# Mutations in a minibinder against 2-hydroxy-6-oxo-6-phenylhexa-2,4-dienoate hydrolase

The target was 2-hydroxy-6-oxo-6-phenylhexa-2,4-dienoate hydrolase from Alphaproteobacteria.

Target sequence: MERMEIEGIALDLDISGKGPPLLYLPAESYGHLHIPFLDGLSGSWTVYAPRHPGFDGRTPPDDFRRVEDLAYLYLDLLDALNLDRVVLLGASFGGWIAMEMAIRERSRLSALGLIAPVGVKLSSREERDFTDIFAAPEPENLKILFADKVPEYAAFSDDEMTQAGLGKQYLAYYGWKPYLHNPSLARWLHRINVPTQLVWGRSDGFVGLDYGKRLASRIPNAKLDVLPNTGHYPQIEKTAETVSLLTNGPCAAP

Starting binder: MKLLRRLLRRFRRNKKDRDEKRFSLLDAISELFKEFMKDGPNSDWDELSEPARELFKEWRKEA

Predicted starting complex, target first:
């Protein structure tokens, strides 16, 4: 765990593995369940995995409120680490940040990976793209998010449950109103100028597969990989398969 | 504040079942944010973050 400061923002950064650089932008929840996935990636890449401000338990500054602020923070992180030819990989909330970065950063990325991202409005104004996971009781949310390997919250430590709570809190902080999207992001997806790999669970009840297909059609050089019997977190439910897709697809190390 | 007191009281009712206790934290956070975030969360975060912090603190005492 490295600790940095960028533009007055404290940032915890895990660095692991050897190989070309991969910046991994985490999903909103279940960080402890992602450890095997990060271990798998570290076999092929030097993996840089920051904790998003707020999700680390530190209160972000008053003027640090939007996903775009996170995108600029992580562009400055590329500067601070002097990284080039970076695979940018984001899951869910981290995928939203990754797209906001990729429409801005046109020279330092080698590929873009997106695991069931939120962030892009693809439906009409009268329809939701993403299930409202704040409206339903949490046991129902588990059925929405997971298809096969449903986590048992009874097995979580108190710290892991606090992290789950912070995940929900800061997902709302950055992504409330409009719900989990930037209305203008779809307009700028054409700026993504690197090979792009989308990974989706067929049974994702939060961000459905039809949304994933439509998203793939909006990104110039996108390949959509779909895993059967898999929910919103392929990197958790099908860890080895997800790592294999990434190591053998557009994100693959040279 | 009335919402926060109601949510804290819920923790006491849910102590018997470890899964129910853990679900109650996430459910309480959902209710807190939907109530505070109805019209525009970006300007009111401080009013929201203090109740959220108290909720975590009280949940950990009951754990």
């Amino acid at each position: 765990m490295e600790r940095m400061e960028i533009e007055g923002i404290a940032l915890d950064l895990d660095i692991s593995g050897k190989g070309p650089p991969l910046l991994y932008l985490p999903a909103e929840s279940y960080g402890h369940l992602h450890i095997p996935f990060l271990d798998g990636l570290s076999g092929s890449w030097t993996v840089y995995a920051p904790r998003h401000p707020g999700f680390d338990g530190r209160t972000p500054p008053d003027d640090f409120r939007r996903v775009e602020d996170l995108a600029y923070l992580y562009l400055d992180l590329l500067d601070a680490l002097n990284l080039d030819r970076v695979v940018l990989l984001g899951a869910s909330f981290g995928g939203w940040i990754a797209m906001e970065m990729a429409i801005r950063e046109r020279s330092r990325l080698s590929a873009l990976g997106l695991i069931a991202p939120v962030g892009v409005k693809l439906s009409s104004r009268e329809e939701r793209d993403f299930t409202d996971i704040f409206a339903a009781p949490e046991p129902e949310n588990l059925k929405i998010l997971f298809a096969d390997k449903v986590p048992e919250y009874a097995a979580f430590s108190d710290d892991e449950m606090t992290q789950a709570g912070l995940g929900k809190q800061y997902l709302a902080y950055y992504g409330w109103k409009p719900y989990l999207h930037n209305p203008s992001l779809a307009r700028w997806l054409h700026r993504i100028n690197v090979p792009t790999q989308l990974v989706w669970g067929r049974s994702d009840g939060f961000v459905g597969l039809d949304y994933g297909k439509r998203l793939a059609s909006r990104i110039p050089n996108a390949k959509l990989d779909v895993l059967p019997n898999t929910g919103h977190y392929p990197q958790i439910e099908k860890t080895a398969e997800t790592v294999s897709l990434l190591t053998n697809g557009p994100c693959a190390a040279p | 504040m009335k919402l926060l007191r109601r949510l804290l009281r819920r923790f006491r009712r849910n102590k018997k079942d470890r899964d129910e206790k853990r679900f109650s934290l996430l459910d309480a956070i959902s209710e807190l944010f939907k109530e505070f975030m109805k019209d525009g969360p970006n300007s009111d975060w401080d009013e929201l973050s203090e109740p959220a912090r108290e909720l975590f603190k009280e949940w950990r005492k009951e754990a």

Nothing was measured in a laboratory; all structures and outcomes were computed.

## Design 1: valine in place of Phe23, alanine in place of Asp39

The binder's Phe23, in helix 2, rested against target Glu138, Pro139, Leu142 and Tyr153; its loop residue Asp39 had no lasting contact. The predicted consequence for binding was impairment. No reliable bound arrangement emerged, so neither mutation could be singled out, and the starting binder remained the running best.

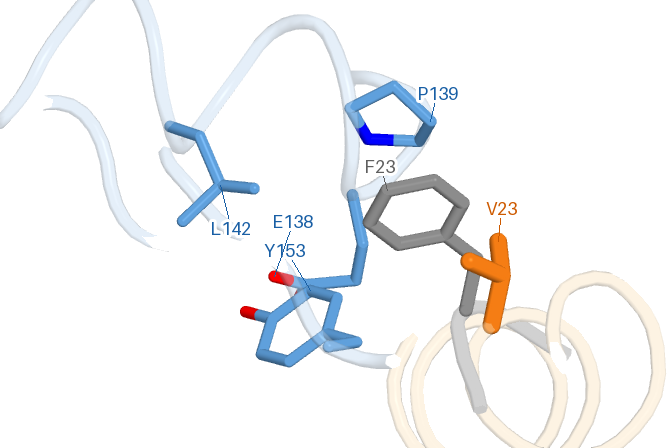
Valine in place of Phe23 near target Glu138, Pro139, Leu142 and Tyr153, with the old side chain gray, the new orange and target residues blue. Here and below, any dashes link polar atoms that lie close in one sampled model; the discussion ignores those that don't recur across predictions.

## Design 2: threonine in place of Ser43

Ser43, in a binder loop, made no consistent contact with the target. The computed verdict was probable impairment. Again the binder could not be placed confidently, which the contacts did not explain, and the mutation was dropped.

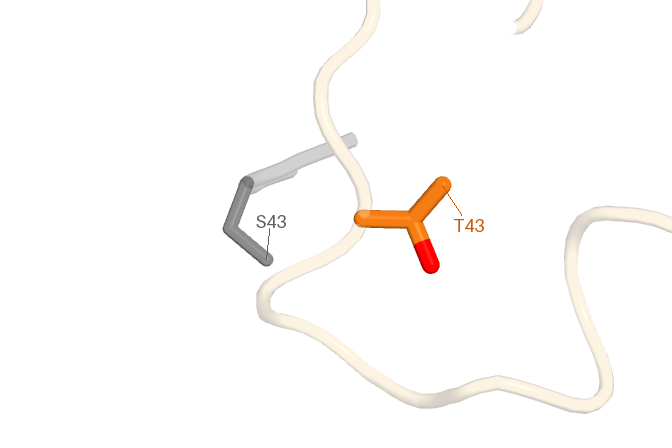
Threonine in place of Ser43, with no target residue close enough to draw.

## Design 3: tyrosine in place of Phe56

Phe56, in binder helix 3, lay against target Gly165 and Leu166. The predicted outcome for engagement was an improvement, giving a new running best. Tyrosine extended the packing to target Thr162 and Gln169, and hydrogen-bonded to Gln169 and the backbone of Gly165 and Leu166. Its hydroxyl probably supplied polar bonds while the ring preserved the fit.

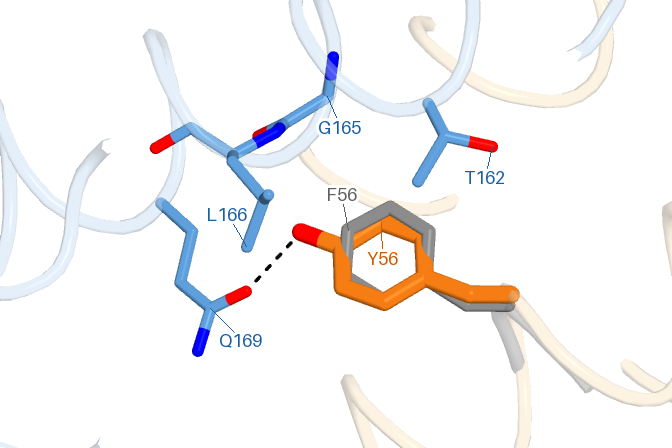
Tyrosine in place of Phe56, with target Thr162, Gly165, Leu166 and Gln169.

## Design 4: threonine in place of Asp17, arginine in place of Lys34

The binder's loop residue Asp17 had no regular partner, and Lys34, in helix 2, only grazed target Phe134 and Ala135. This variant's modelled grip was tighter than before, and both mutations were kept. Thr17 remained unengaged, whereas Arg34 settled against both target residues. Its broad guanidinium group may have covered them better, although neither mutation was tested alone.

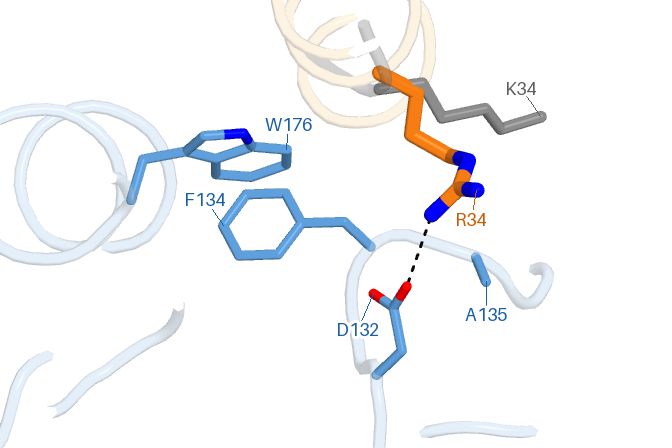
Arginine in place of Lys34, with target Asp132, Phe134, Ala135 and Trp176.

## Design 5: glycine in place of Phe36, threonine in place of Arg60

Binder Phe36, in helix 2, leaned on target Trp176. Arg60, in helix 3, formed a salt bridge with target Asp159 and hydrogen bonds to Thr162 and the Asp158 backbone. The mutated binder was expected to bind worse and was discarded. Neither replacement held a contact. Lost aromatic packing, lost charge pairing or glycine's weakening of the helix could each have contributed.

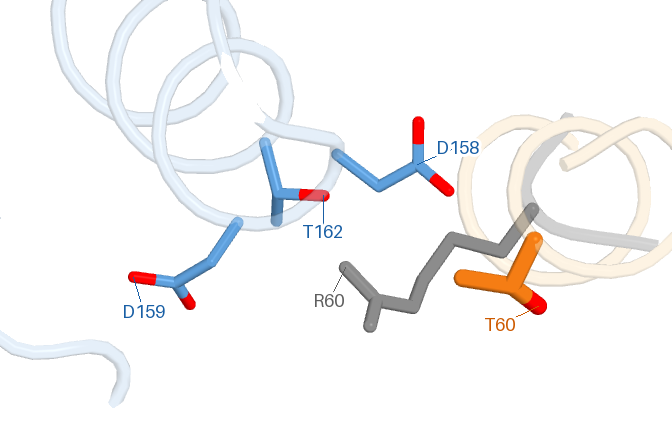
Threonine in place of Arg60, with target Asp158, Asp159 and Thr162.

## Design 6: serine in place of Asn42, glutamate in place of Asp46

Binder Asn42, in a loop, had no stable contact, while Asp46, in helix 3, sat near the similarly charged target Asp62. No net effect on binding was predicted, and the running best stood. Ser42 found no partner. Glu46 formed a salt bridge with target Arg65 but stayed near Asp62, so persistent repulsion may have limited any benefit.

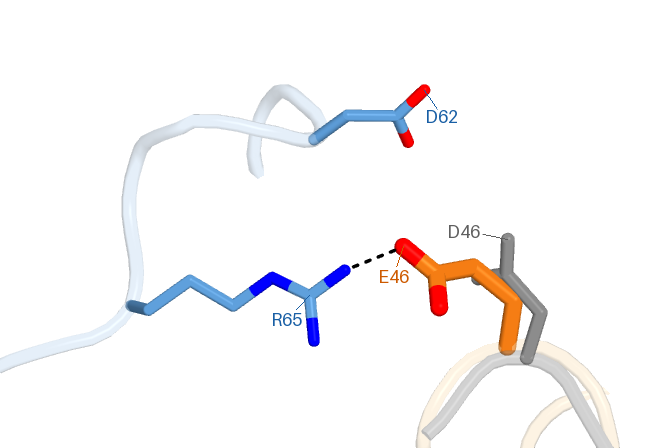
Glutamate in place of Asp46, with target Asp62 and Arg65.

## Design 7: glutamate in place of Asp19, threonine in place of Ser49

Asp19, in binder helix 2, touched target Ala154 and hydrogen-bonded to its backbone; Ser49, in helix 3, skimmed target Gln169. The computed effect was a probable improvement, and both mutations were carried forward. Glu19 contacted both Tyr153 and Ala154 of the target and bonded to their backbones, while Thr49 made only glancing contacts. Glutamate's extra reach was a plausible, though unisolated, cause.

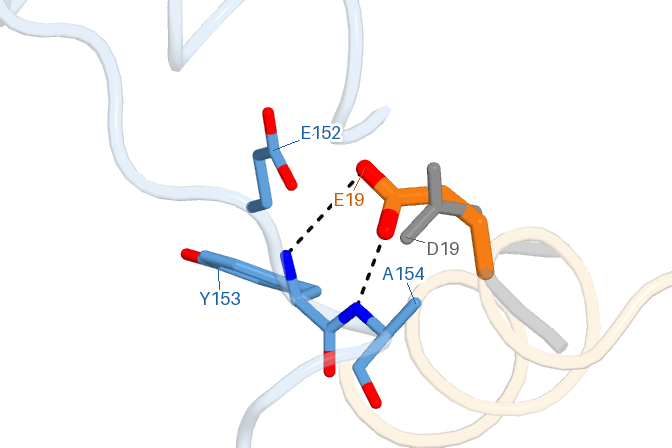
Glutamate in place of Asp19, with target Glu152, Tyr153 and Ala154.

## Design 8: serine in place of Phe23, valine in place of Phe33

In binder helix 2, Phe23 covered target Glu138, Pro139, Leu142 and Tyr153, and Phe33 met target Phe134, Ala172 and Trp176. Predicted engagement improved, making this the running best. Ser23 retained only Glu138 and Tyr153, Val33 kept all three partners, and binder Glu19 gained target Glu152. Smaller side chains may have let the helix seat differently, but the contacts offered no clear explanation.

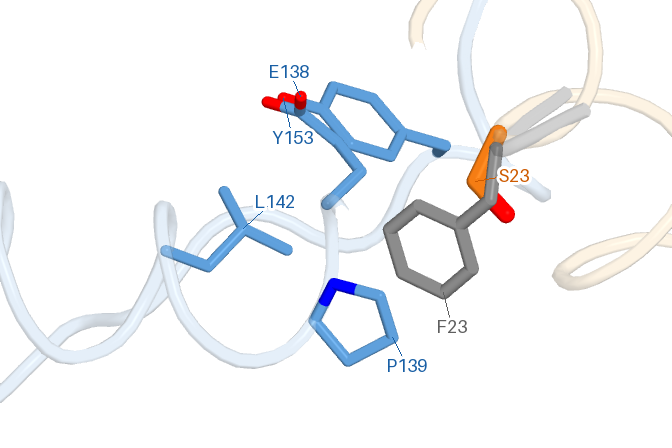
Serine in place of Phe23, with target Glu138, Pro139, Leu142 and Tyr153.

## Design 9: lysine in place of Asp27, serine in place of Trp45

Binder Asp27, in helix 2, bonded to the backbone of target Glu138 despite their like charges; Trp45, in helix 3, rested on target Tyr173. The modelled grip was neither tighter nor looser, and neither mutation was retained. Lys27 only brushed Glu138, perhaps trading a hydrogen bond for relief from repulsion. Ser45 still touched Tyr173, suggesting that a large ring was dispensable there.

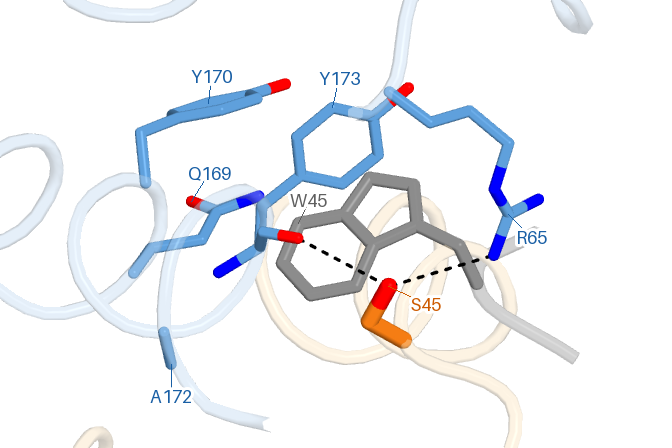
Serine in place of Trp45, with target Arg65, Gln169, Tyr170, Ala172 and Tyr173.

## Design 10: glutamine in place of both Glu19 and Asp27

Binder Glu19 touched target Glu152 and bonded to the Tyr153 and Ala154 backbone, while binder Asp27 bonded to the target's Glu138 backbone. This design was expected to bind about equally well and was not adopted. The glutamines preserved those bonds, though the Glu152 contact lapsed. Hydrogen bonding therefore seemed more relevant than negative charge.

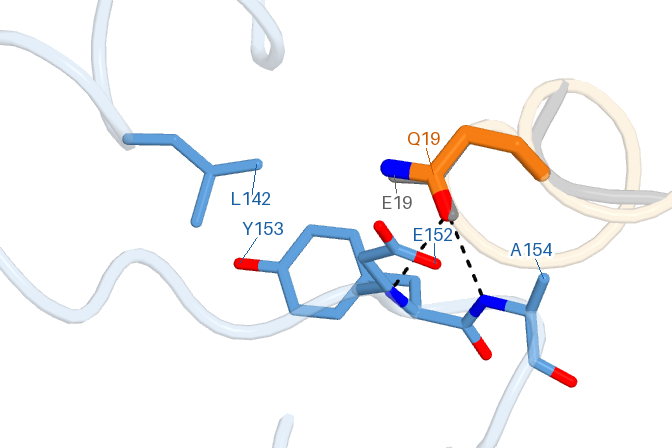
Glutamine in place of Glu19, with target Leu142, Glu152, Tyr153 and Ala154.

## Design 11: phenylalanine in place of Met37

Met37, late in binder helix 2, touched target Trp176. The predicted consequence was enhanced binding, and the design became the running best. Phe37 contacted both Trp176 and Ala172 of the target, its flat ring probably filling this hydrophobic patch more fully. Elsewhere, binder Arg18 regained a bond to the target's Phe156 backbone, and binder Trp45 again met target Arg65.

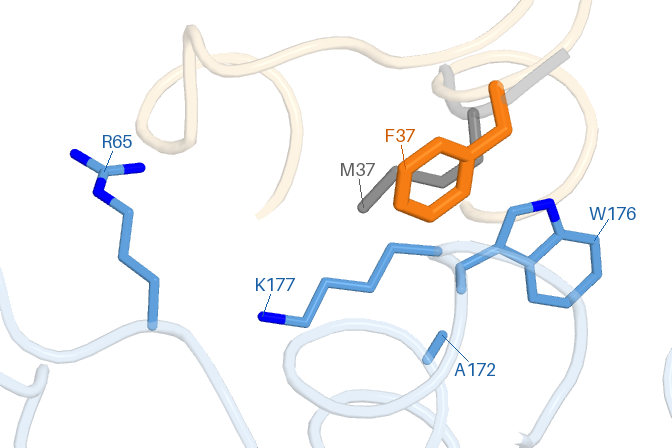
Phenylalanine in place of Met37, with target Arg65, Ala172, Trp176 and Lys177.

## Design 12: tyrosine in place of Ser23, glutamate in place of Lys38

Binder Ser23 adjoined target Glu138 and Tyr153; Lys38, in a loop, had no persistent partner. The computation indicated probable impairment, so both mutations were dropped. Tyr23 added target Pro139 and Leu142, and Glu38 grazed target Trp176. Binder Glu19 lost target Glu152, and binder Asp46 approached target Asp62. That repulsion, or the charge reversal at position 38, may have outweighed the added packing.

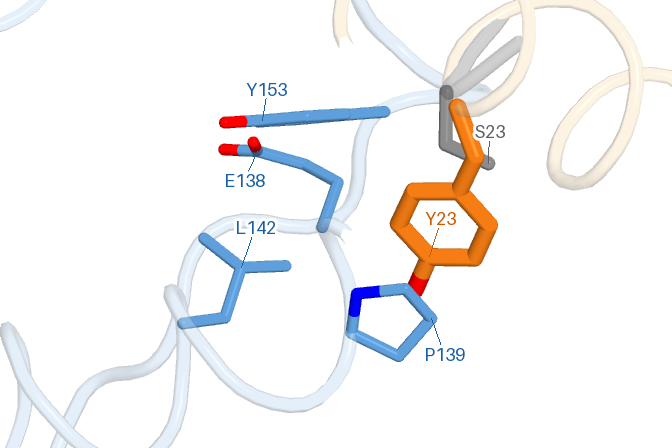
Tyrosine in place of Ser23, with target Glu138, Pro139, Leu142 and Tyr153.

## Design 13: phenylalanine in place of Trp59

Trp59, in binder helix 3, lay over target Asp158 and Met161. Predicted engagement was essentially unchanged, and tryptophan stayed. Phe59 kept both partners, suggesting that the smaller ring sufficed.

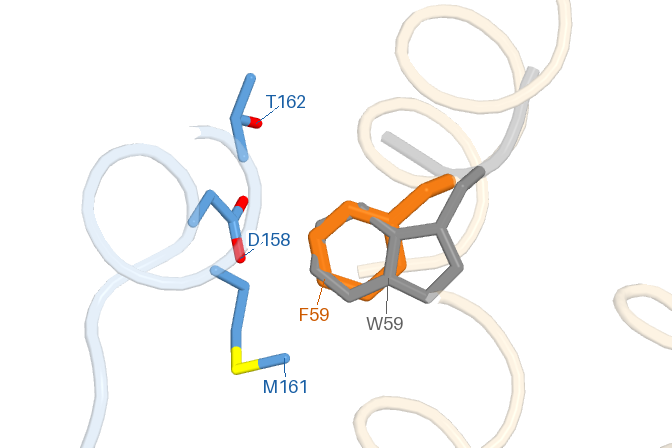
Phenylalanine in place of Trp59, with target Asp158, Met161 and Thr162.

## Design 14: lysine in place of Arg34, proline in place of Phe37

The binder's Arg34 rested on target Phe134 and Ala135, and its Phe37 on target Ala172 and Trp176. The modelled grip was looser than before, leaving the running best unchanged. Lys34 touched target Phe134 and Trp176 and bonded to the Phe134 backbone, but Pro37 had no lasting contact. Proline removed the aromatic ring and may have distorted the helix end, although lysine could have shared the blame.

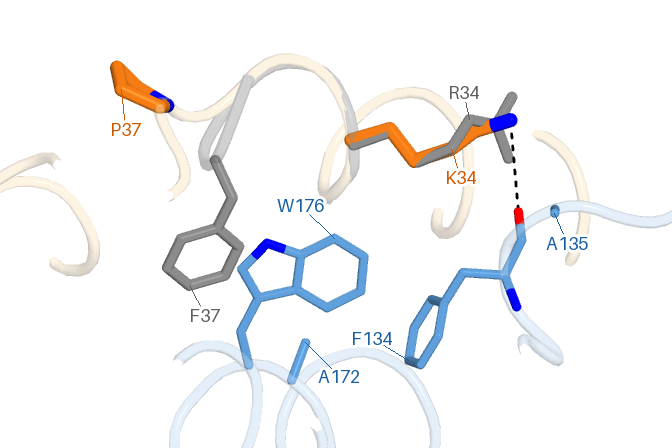
Lysine in place of Arg34 and proline in place of Phe37, with target Phe134, Ala135, Ala172 and Trp176.

## Design 15: glutamate in place of Arg10, tyrosine in place of Ser23

Arg10, in binder helix 1, had no regular contact; binder Ser23 met target Glu138 and Tyr153. The variant was expected to bind about equally well and was not kept. Glu10 stayed unengaged, and Tyr23 again added target Pro139 and Leu142. This hinted that Glu38 had mattered more than tyrosine in design 12, though neither was isolated.

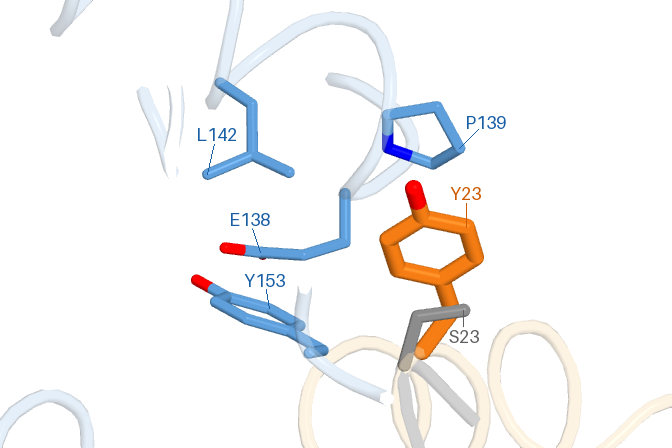
Tyrosine in place of Ser23, alongside target Glu138, Pro139, Leu142 and Tyr153.

## The final binder and the target's preferences

Design 11 was best overall, with a confidently modelled interface and far better predicted binding than the start. It carried the new residues Thr17, Glu19, Ser23, Val33, Arg34, Phe37, Thr49 and Tyr56.

Final binder: MKLLRRLLRRFRRNKKTREEKRSSLLDAISELVREFFKDGPNSDWDELTEPARELYKEWRKEA

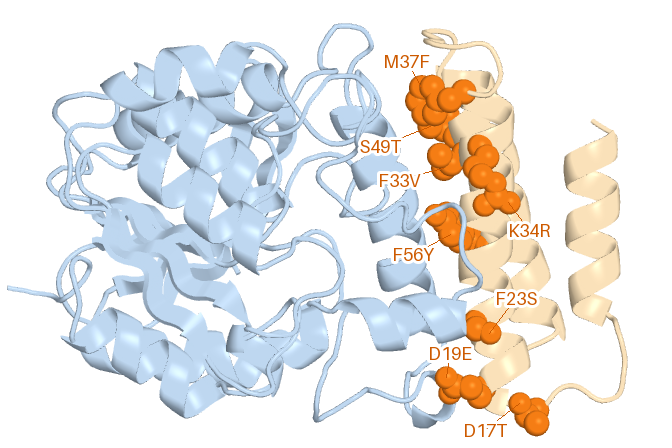
The final complex, with the target pale blue, the binder pale orange and side chains differing from the start as orange spheres.

Binder helices 2 and 3 carried the interface. The predictions most clearly favored tyrosine at position 56, bonding around target Gly165 to Gln169, and phenylalanine at 37, against target Ala172 and Trp176. In paired mutations, they favored arginine at 34, a long hydrogen-bonding side chain at 19, and small residues at 23 and 33; extra bulk at 23 brought no predicted gain. Either aromatic residue tested served at 59.

Binder Arg18 bonded to the target backbone, Arg22 and Arg60 paired with target Asp158 and Asp159 respectively, and Leu25, Leu26 and Ile29 supplied hydrophobic packing, though of these only Arg60 was varied. The predictions argued against threonine at 43 and, with less certain attribution, against glycine at 36 with threonine at 60, proline at 37, glutamate at 38, and valine at 23 with alanine at 39.